# A nanobody against a strand of an Mth938-like protein

A tyrosine on a β-strand of the target, the Mth938-like domain-containing protein from Candidatus Mesenet, offers a binder both a ring to lean against and a backbone to pair with. Acidic, basic and hydrophobic residues crowd around it.

The target sequence is: MDITPIISDNKKIIDGYKEWCFIINNEEYKGSVIVFPERVVLFPELDINNMDHLLRFLNVETEVILVGTGAMHISPHLSVIDHIRKQSLSFEFMSTGAACRTYNVLLSEGRYVIAILMAI

The starting nanobody is: QVQLVESGGGSVQAGGSLRLSCAASGTLSSIYALGWFRQAPGKEREGVAALSTEDGRTYYADSVKGRFTVSLDNAKNTVYLQMNSLKPEDTALYYCAASEWFAFNLLSERVVDYWGQGTQVTVSA

Modelled complex:
Amino acid sequence: MDITPIISDNKKIIDGYKEWCFIINNEEYKGSVIVFPERVVLFPELDINNMDHLLRFLNVETEVILVGTGAMHISPHLSVIDHIRKQSLSFEFMSTGAACRTYNVLLSEGRYVIAILMAI
Amino acid sequence: QVQLVESGGGSVQAGGSLRLSCAASGTLSSIYALGWFRQAPGKEREGVAALSTEDGRTYYADSVKGRFTVSLDNAKNTVYLQMNSLKPEDTALYYCAASEWFAFNLLSERVVDYWGQGTQVTVSA
Repeated sequence: MDITPIISDNKKIIDGYKEWCFIINNEEYKGSVIVFPERVVLFPELDINNMDHLLRFLNVETEVILVGTGAMHISPHLSVIDHIRKQSLSFEFMSTGAACRTYNVLLSEGRYVIAILMAI
Repeated sequence: QVQLVESGGGSVQAGGSLRLSCAASGTLSSIYALGWFRQAPGKEREGVAALSTEDGRTYYADSVKGRFTVSLDNAKNTVYLQMNSLKPEDTALYYCAASEWFAFNLLSERVVDYWGQGTQVTVSA
């Protein structure tokens, strides 16, 4: 029995990444992006230490928010961490590559996940 | 630019072995995956085996696991496909492929940037 969900054609799947680029459903996106299951948003000014950037795209359906911090994992400023704790949502900071991988896994499990990805 | 040149194709009887070679040249510093695809007559091209140049991990289609081995000789910039226990179903035009992406499915054509011209493998019953 196959218990792994199959991702539908409508869902945005991250195929890969390289310096300054992502390939998502066979389309290239240059620069930082926000990836939703249903759409991709370019966000070239993305700053993980800017709470307005992190909170701008939240919605009531969001179960997990992954933040890809670039080539290496970087913790945001303590003020960002403290502010996030006031939210009932799960923010997870990791390298962009790890965030891409985790996003695809959670999406395949049927979770509503958002990936906020700094380009590497 | 990257150029890929395959060799080693040919005809063999079922149960036999062949070793394909793919010589890569050009700007290789940005290549993060090397691998092999094949296309049988009347079918779509499918991924066979791939290797990540970053960590050396290998990936195989289910139909070839245990029979085929992909490897890389960094000194010669040559990727090999050792094909053992060949079956008539393995008959196809085999393509070398290279990717500039850190890809999550290395057997997918969606991430391939460079293709060789192909080498024919024919396995007779």

All structures here are predictions, and each effect on binding is computed from them rather than measured. Residues are numbered sequentially along each chain, without an antibody numbering scheme. Each mutant is made from the template, meaning the best design so far.

At the start, the nanobody engages through CDR3. Its Phe102 forms a backbone hydrogen bond with that tyrosine, target Tyr17, and its Phe104 does the same with target Asp15, while its Trp101 lies across the neighbouring strands. Binder Glu100 and Arg110 form salt bridges with target Lys18 and Asp15 respectively, and binder Val111 also rests against Asp15.

## The surface around target Tyr17

The first mutant is Trp101→Phe, replacing a binder indole that covers target Tyr17, Lys18, Cys21, Phe22, Ile23 and Glu28. Predicted affinity decreases, and the template stays. The mutant cannot be placed reliably, so its contacts are unknown, but a smaller ring would plausibly cover less of this broad patch.

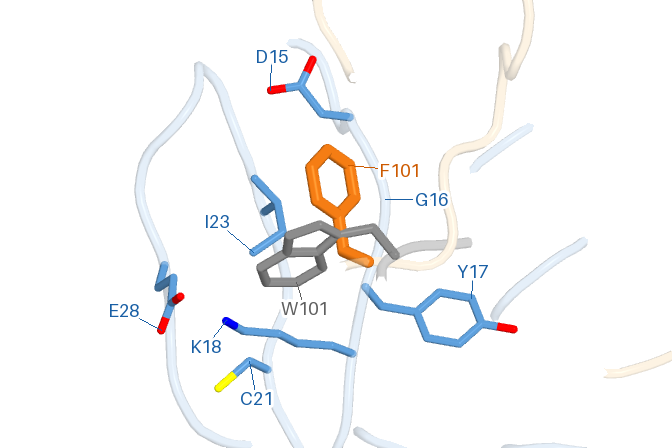
Trp101→Phe, with the old side chain in gray, the new one in orange and target residues, including Tyr17, Lys18 and Ile23, in blue. Only one of the repeated predictions is pictured each time, with dashes for its possible hydrogen bonds; a bond that most other predictions lack is treated as absent in the text.

Trp101→Asn offers the same patch a short amide in place of the indole. Here predicted affinity decreases sharply, and tryptophan is retained. Again there is no dependable pose. Since asparagine fares worse than phenylalanine, the patch seems to reward a large, flat, mostly nonpolar side chain.

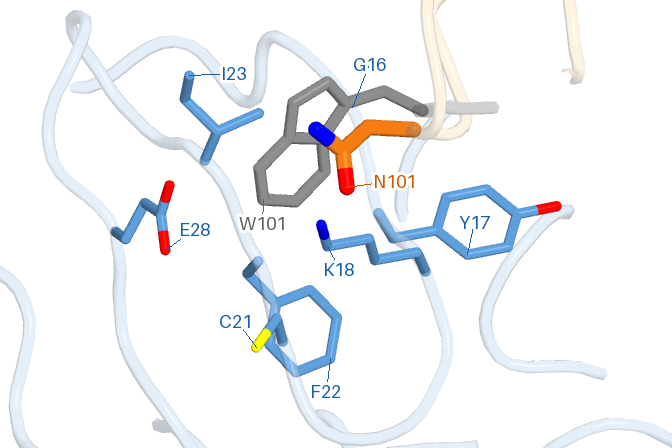
Trp101→Asn laid onto the template's pose, beside target Tyr17, Lys18, Phe22 and Ile23.

Next door, Phe102→Arg changes the binder residue that leans on target Tyr17 and pairs with its backbone. Predicted affinity increases, and this mutant becomes the template. Arginine makes the same contacts, so they do not explain the gain. Its long stem may stand in for the ring while its charged tip is more comfortable in water.

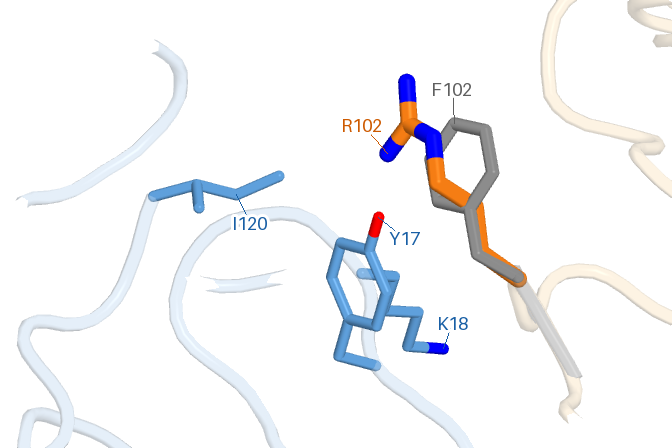
Phe102→Arg beside target Tyr17, Lys18 and Ile120.

## The strand and its neighbouring helix

Phe104→Leu alters a binder side chain lodged between the target's strand, from Ile14 to Tyr17, and its helical Cys100 and Arg101. Predicted affinity is essentially unchanged, so the template keeps phenylalanine. Leucine reaches the same residues and preserves the backbone bond to target Asp15, suggesting that aromaticity is dispensable here.

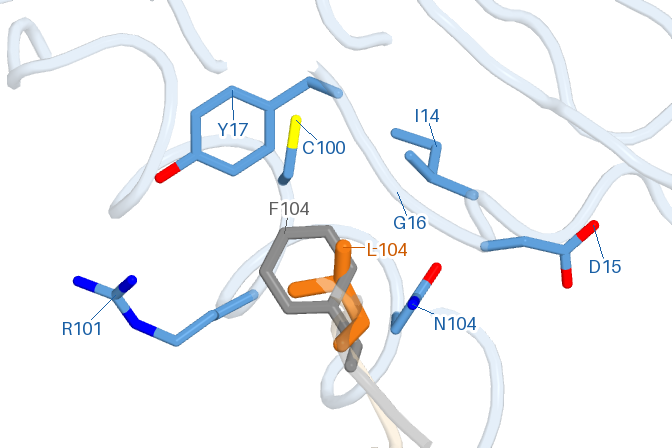
Phe104→Leu among target Ile14, Asp15, Tyr17, Cys100 and Arg101.

Arg102→Ser shortens the binder side chain lying along target Tyr17. The result is a large decrease in predicted affinity, and arginine stays. No trustworthy pose emerges. Serine could in principle make the same backbone bond, so the side-chain bulk shared by phenylalanine and arginine probably helps hold this segment in place.

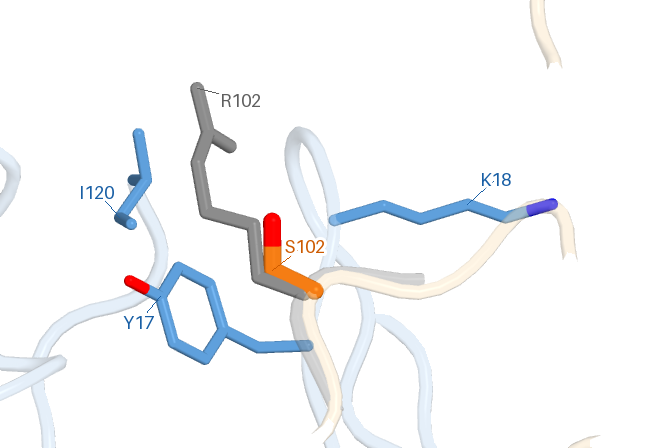
Arg102→Ser near target Tyr17, Lys18 and Ile120.

One mutant combines Trp101→Thr, Arg102→Ala and Arg110→Thr. In the template, the first two sit against target Tyr17 and its surroundings, while binder Arg110 pairs with the charge of target Asp15 and hydrogen-bonds to target Asn25. Predicted affinity decreases steeply, and none of the mutations is kept. The binding mode is uncertain. Earlier mutants make the shortening at 101 and 102 a likely cause, but the cost of losing Arg110 cannot be separated out.

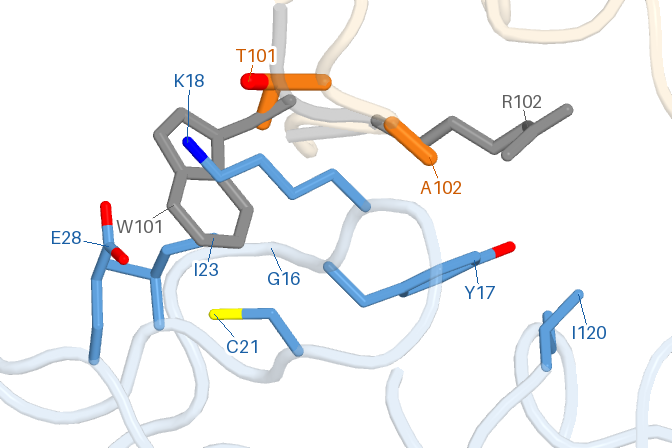
Trp101→Thr and Arg102→Ala with target Tyr17, Lys18, Ile23 and Ile120.

Phe104→Trp enlarges the binder ring between target Ile14 and the helix. Predicted affinity decreases greatly, leaving the template as it is. The indole still meets target Tyr17, Cys100 and Arg101, but contact with Ile14 and the backbone bond to Asp15 are gone. It may be too bulky to settle in without pushing the loop off the strand.

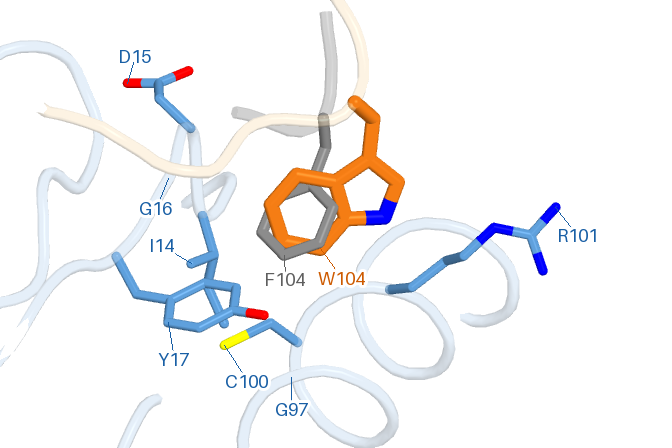
Phe104→Trp among target Ile14, Asp15, Tyr17, Gly97, Cys100 and Arg101.

Ala103→Asp puts a carboxylate where the binder only grazes target Asp15 and Gly16. A large decrease in predicted affinity follows, and alanine remains. The complex is too uncertain to read, though repulsion from target Asp15 is a reasonable guess.

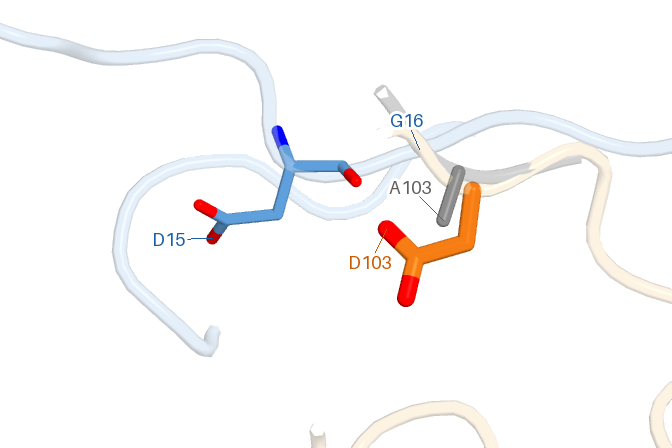
Ala103→Asp beside target Asp15 and Gly16.

Asn105→Asp introduces the same charge at another binder position that brushes target Asp15. Predicted affinity hardly moves, and the mutation is not carried forward. The aspartate has no consistent target contact, so its charge can presumably stay out in solvent.

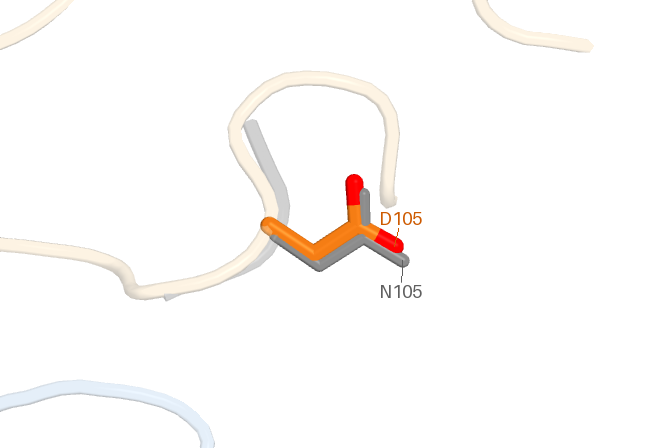
Asn105→Asp, with no target residue close enough to be drawn.

Phe104→Gly removes the binder side chain that spans target Ile14, Tyr17, Cys100 and Arg101. Predicted affinity decreases heavily, and the template is unchanged. The mutant finds no convincing pose. Glycine probably leaves the space between strand and helix empty while also loosening the loop.

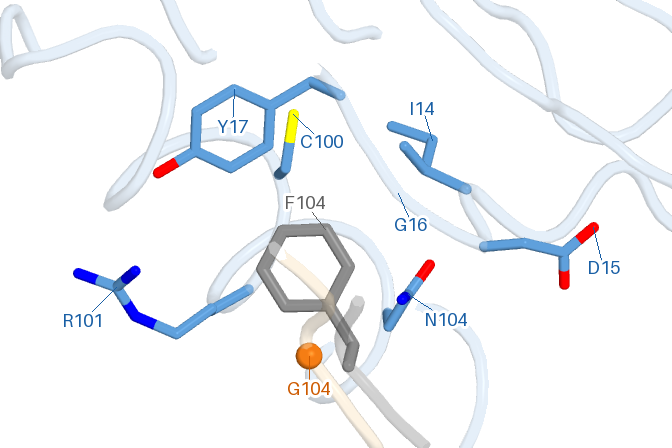
Phe104→Gly with target Ile14, Asp15, Tyr17, Cys100 and Arg101.

The same Phe104→Gly now comes with Ala103→Pro, at the light contact with target Asp15 and Gly16, and Glu109→Ser, at a binder position with no regular target partner. Predicted affinity is about level with the template, which stays. Binder Gly104 keeps the backbone bond to target Asp15 and uses its backbone to hydrogen-bond to target Asn104, while binder Pro103 skims target Asp15, Gly16 and Arg101.

Elsewhere, binder Trp101 trades target Phe22 and Glu28 for Gly16, binder Arg102 reaches target Ile120, and binder Glu100 loses its salt bridge to target Lys18. Proline may stiffen the loop enough to offset the glycine, although its effect is not isolated from that of the serine.

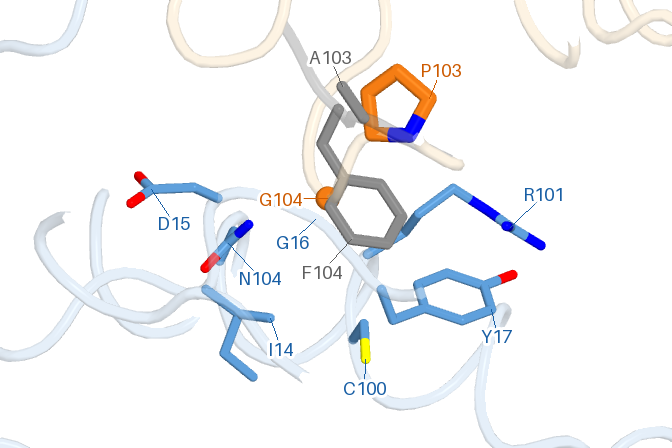
Phe104→Gly and Ala103→Pro near target Asp15, Gly16, Arg101 and Asn104.

## The rim and the core it surrounds

Asp113→Ser removes a negative charge from a CDR3 position that has no lasting contact with the target. Predicted affinity increases, and Ser113 joins Arg102 in the template. Serine makes no lasting contact either, so the contacts offer no explanation. An effect on loop shape or overall charge is possible.

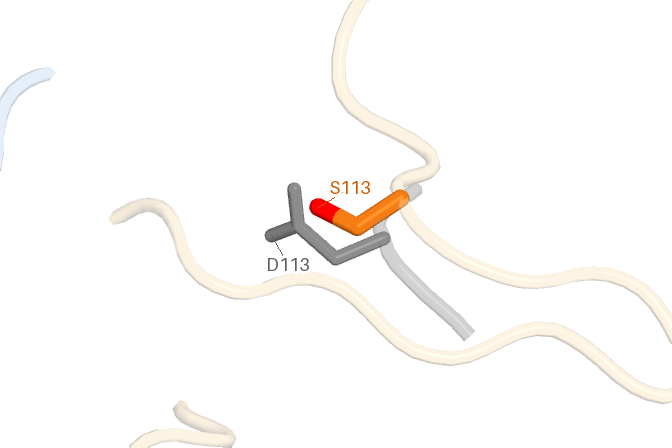
Asp113→Ser, with no target residue near enough to show.

Tyr32→Lys in CDR1 arrives together with Phe104→Leu and Leu106→Pro. Of the old binder residues, only Phe104 steadily engages the target, between strand and helix. The combination increases predicted affinity, and all three mutations enter the template. Binder Lys32 now lies against target Lys18 and forms a salt bridge with target Glu19, which binder Arg102 also engages. Binder Leu104 keeps the phenylalanine's contacts apart from target Tyr17, and Pro106 has no consistent partner. Leucine alone was neutral earlier, so the charge pairing at Glu19 is an attractive explanation, but the proline could also contribute by shaping the loop.

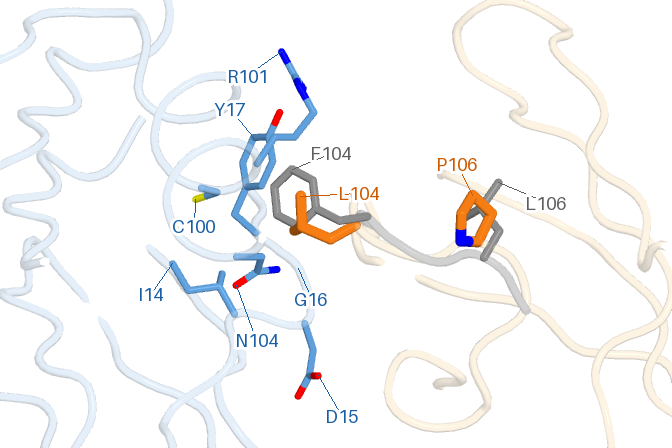
Phe104→Leu and Leu106→Pro with target Ile14, Asp15, Cys100 and Arg101.

Leu104→Met puts a longer, more flexible chain where the binder's leucine meets target Ile14 through Gly16, Cys100 and Arg101. There is no appreciable change in predicted affinity, and leucine stays. Methionine exchanges target Ile14 for Tyr17 while holding the helix contacts and the backbone bond to Asp15. The site appears to accept several hydrophobic shapes of moderate size.

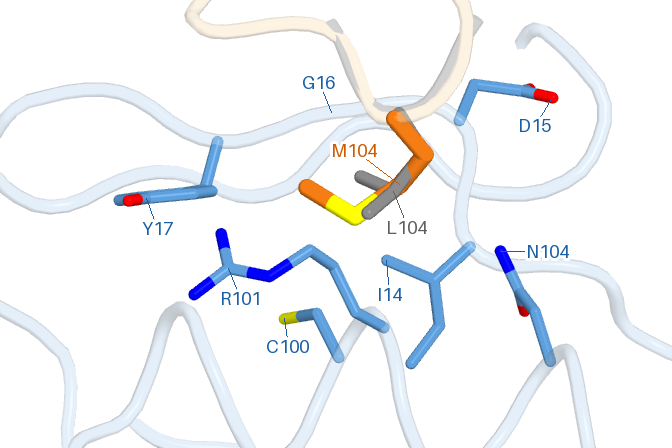
Leu104→Met among target Ile14, Asp15, Tyr17, Cys100 and Arg101.

Val111→Phe enlarges the binder residue resting on target Asp15. Predicted affinity decreases sharply, so valine is kept. The ring extends to target Gly16 and Ile23, and binder Trp101 and Arg102 pick up target Gly16 and Ile120 respectively. However, binder Lys32 leaves target Lys18 and Glu19, binder Glu100 loses its salt bridge, and binder Arg57 comes near the similarly charged target Arg101. The ring seems to shift the nanobody, gaining contact surface at the expense of charge pairing.

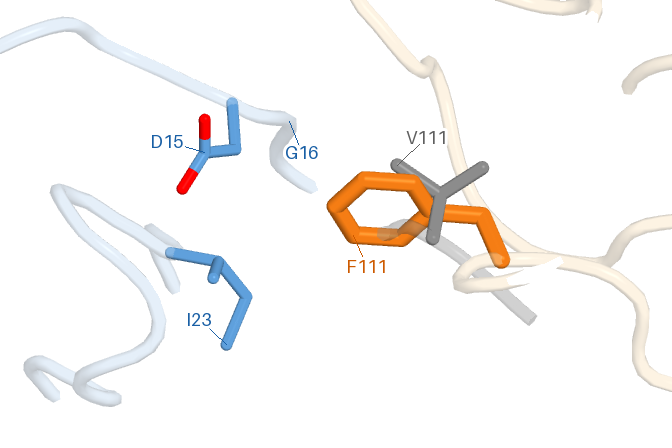
Val111→Phe beside target Asp15, Gly16 and Ile23.

Lys32→Arg, Trp101→Leu and Leu104→Ser together change the binder's contacts with target Glu19, the patch around Tyr17 and Ile23, and the space beside the helix. Predicted affinity decreases by a wide margin, and the template stands. There is no reliable pose to inspect. Losing the indole is a likely contributor, given the single mutants at 101, but the other mutations may share the blame.

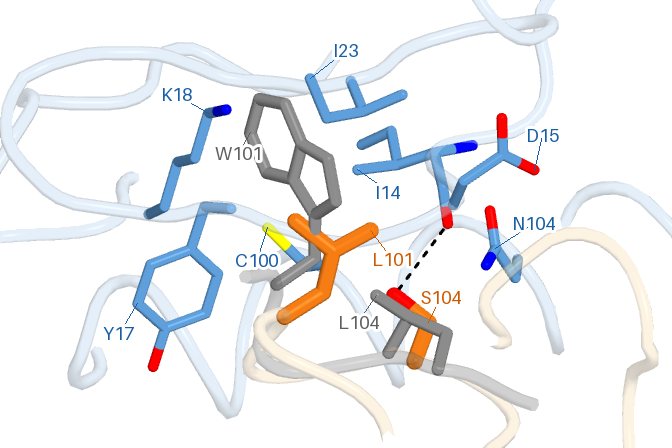
Leu104→Ser and Trp101→Leu with target Ile14, Tyr17, Lys18, Ile23 and Cys100.

Trp101→Ser substitutes a small hydroxyl side chain for the binder indole that stretches from target Tyr17 to Glu28. The decrease in predicted affinity is large, and tryptophan stays. Serine makes only glancing contact with target Tyr17, Lys18 and Ile23. Binder Val111 reaches target Ile23, but binder Lys32 loses target Lys18, and neither it nor Arg102 still pairs with target Glu19. The indole may therefore help position the charged rim as well as cover its own patch.

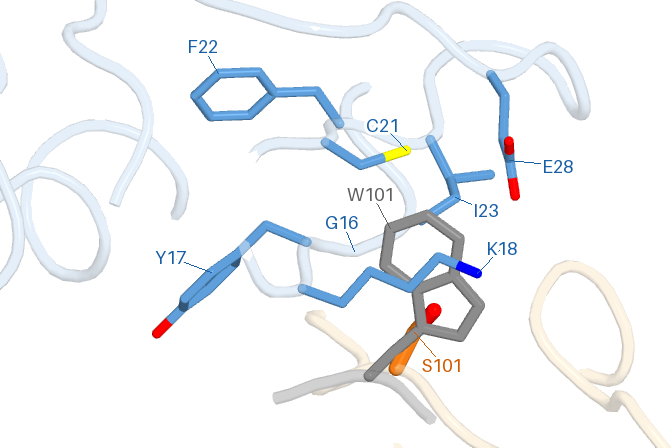
Trp101→Ser with target Tyr17, Lys18, Cys21, Phe22, Ile23 and Glu28.

## The interface as a whole

The best design carries Tyr32→Lys, Phe102→Arg, Phe104→Leu, Leu106→Pro and Asp113→Ser. Its predicted affinity is far higher than that of the starting nanobody, and its interface is modelled with confidence.

Its sequence is: QVQLVESGGGSVQAGGSLRLSCAASGTLSSIKALGWFRQAPGKEREGVAALSTEDGRTYYADSVKGRFTVSLDNAKNTVYLQMNSLKPEDTALYYCAASEWRALNPLSERVVSYWGQGTQVTVSA

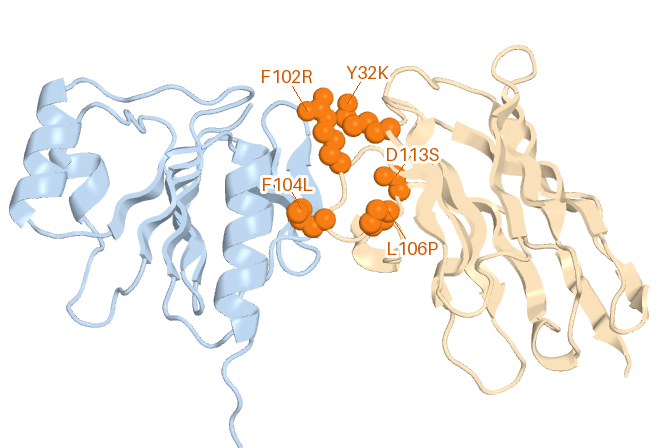
The whole final complex, with the target in pale blue, the binder in pale orange and side chains that differ from the start as orange spheres.

The predictions favor a CDR3 whose backbone pairs with target Tyr17 and Asp15 through binder positions 102 and 104. Tryptophan at 101 is preferred to every replacement tried. Position 102 favors a long side chain against target Tyr17, with arginine ahead of phenylalanine, and 104 accepts leucine, phenylalanine or methionine about equally.

Around this core, the favored design matches the target's charges: binder Lys32 and Arg102 face target Glu19, binder Glu100 faces target Lys18, and binder Arg110 faces target Asp15, although no mutant isolates the value of any one salt bridge. The predictions disfavor small side chains at binder 101 or 102, aspartate at 103, tryptophan at 104 and phenylalanine in place of the compact Val111. They also disfavor glycine at 104, which is tolerated only in the mutant that adds Pro103 and Ser109.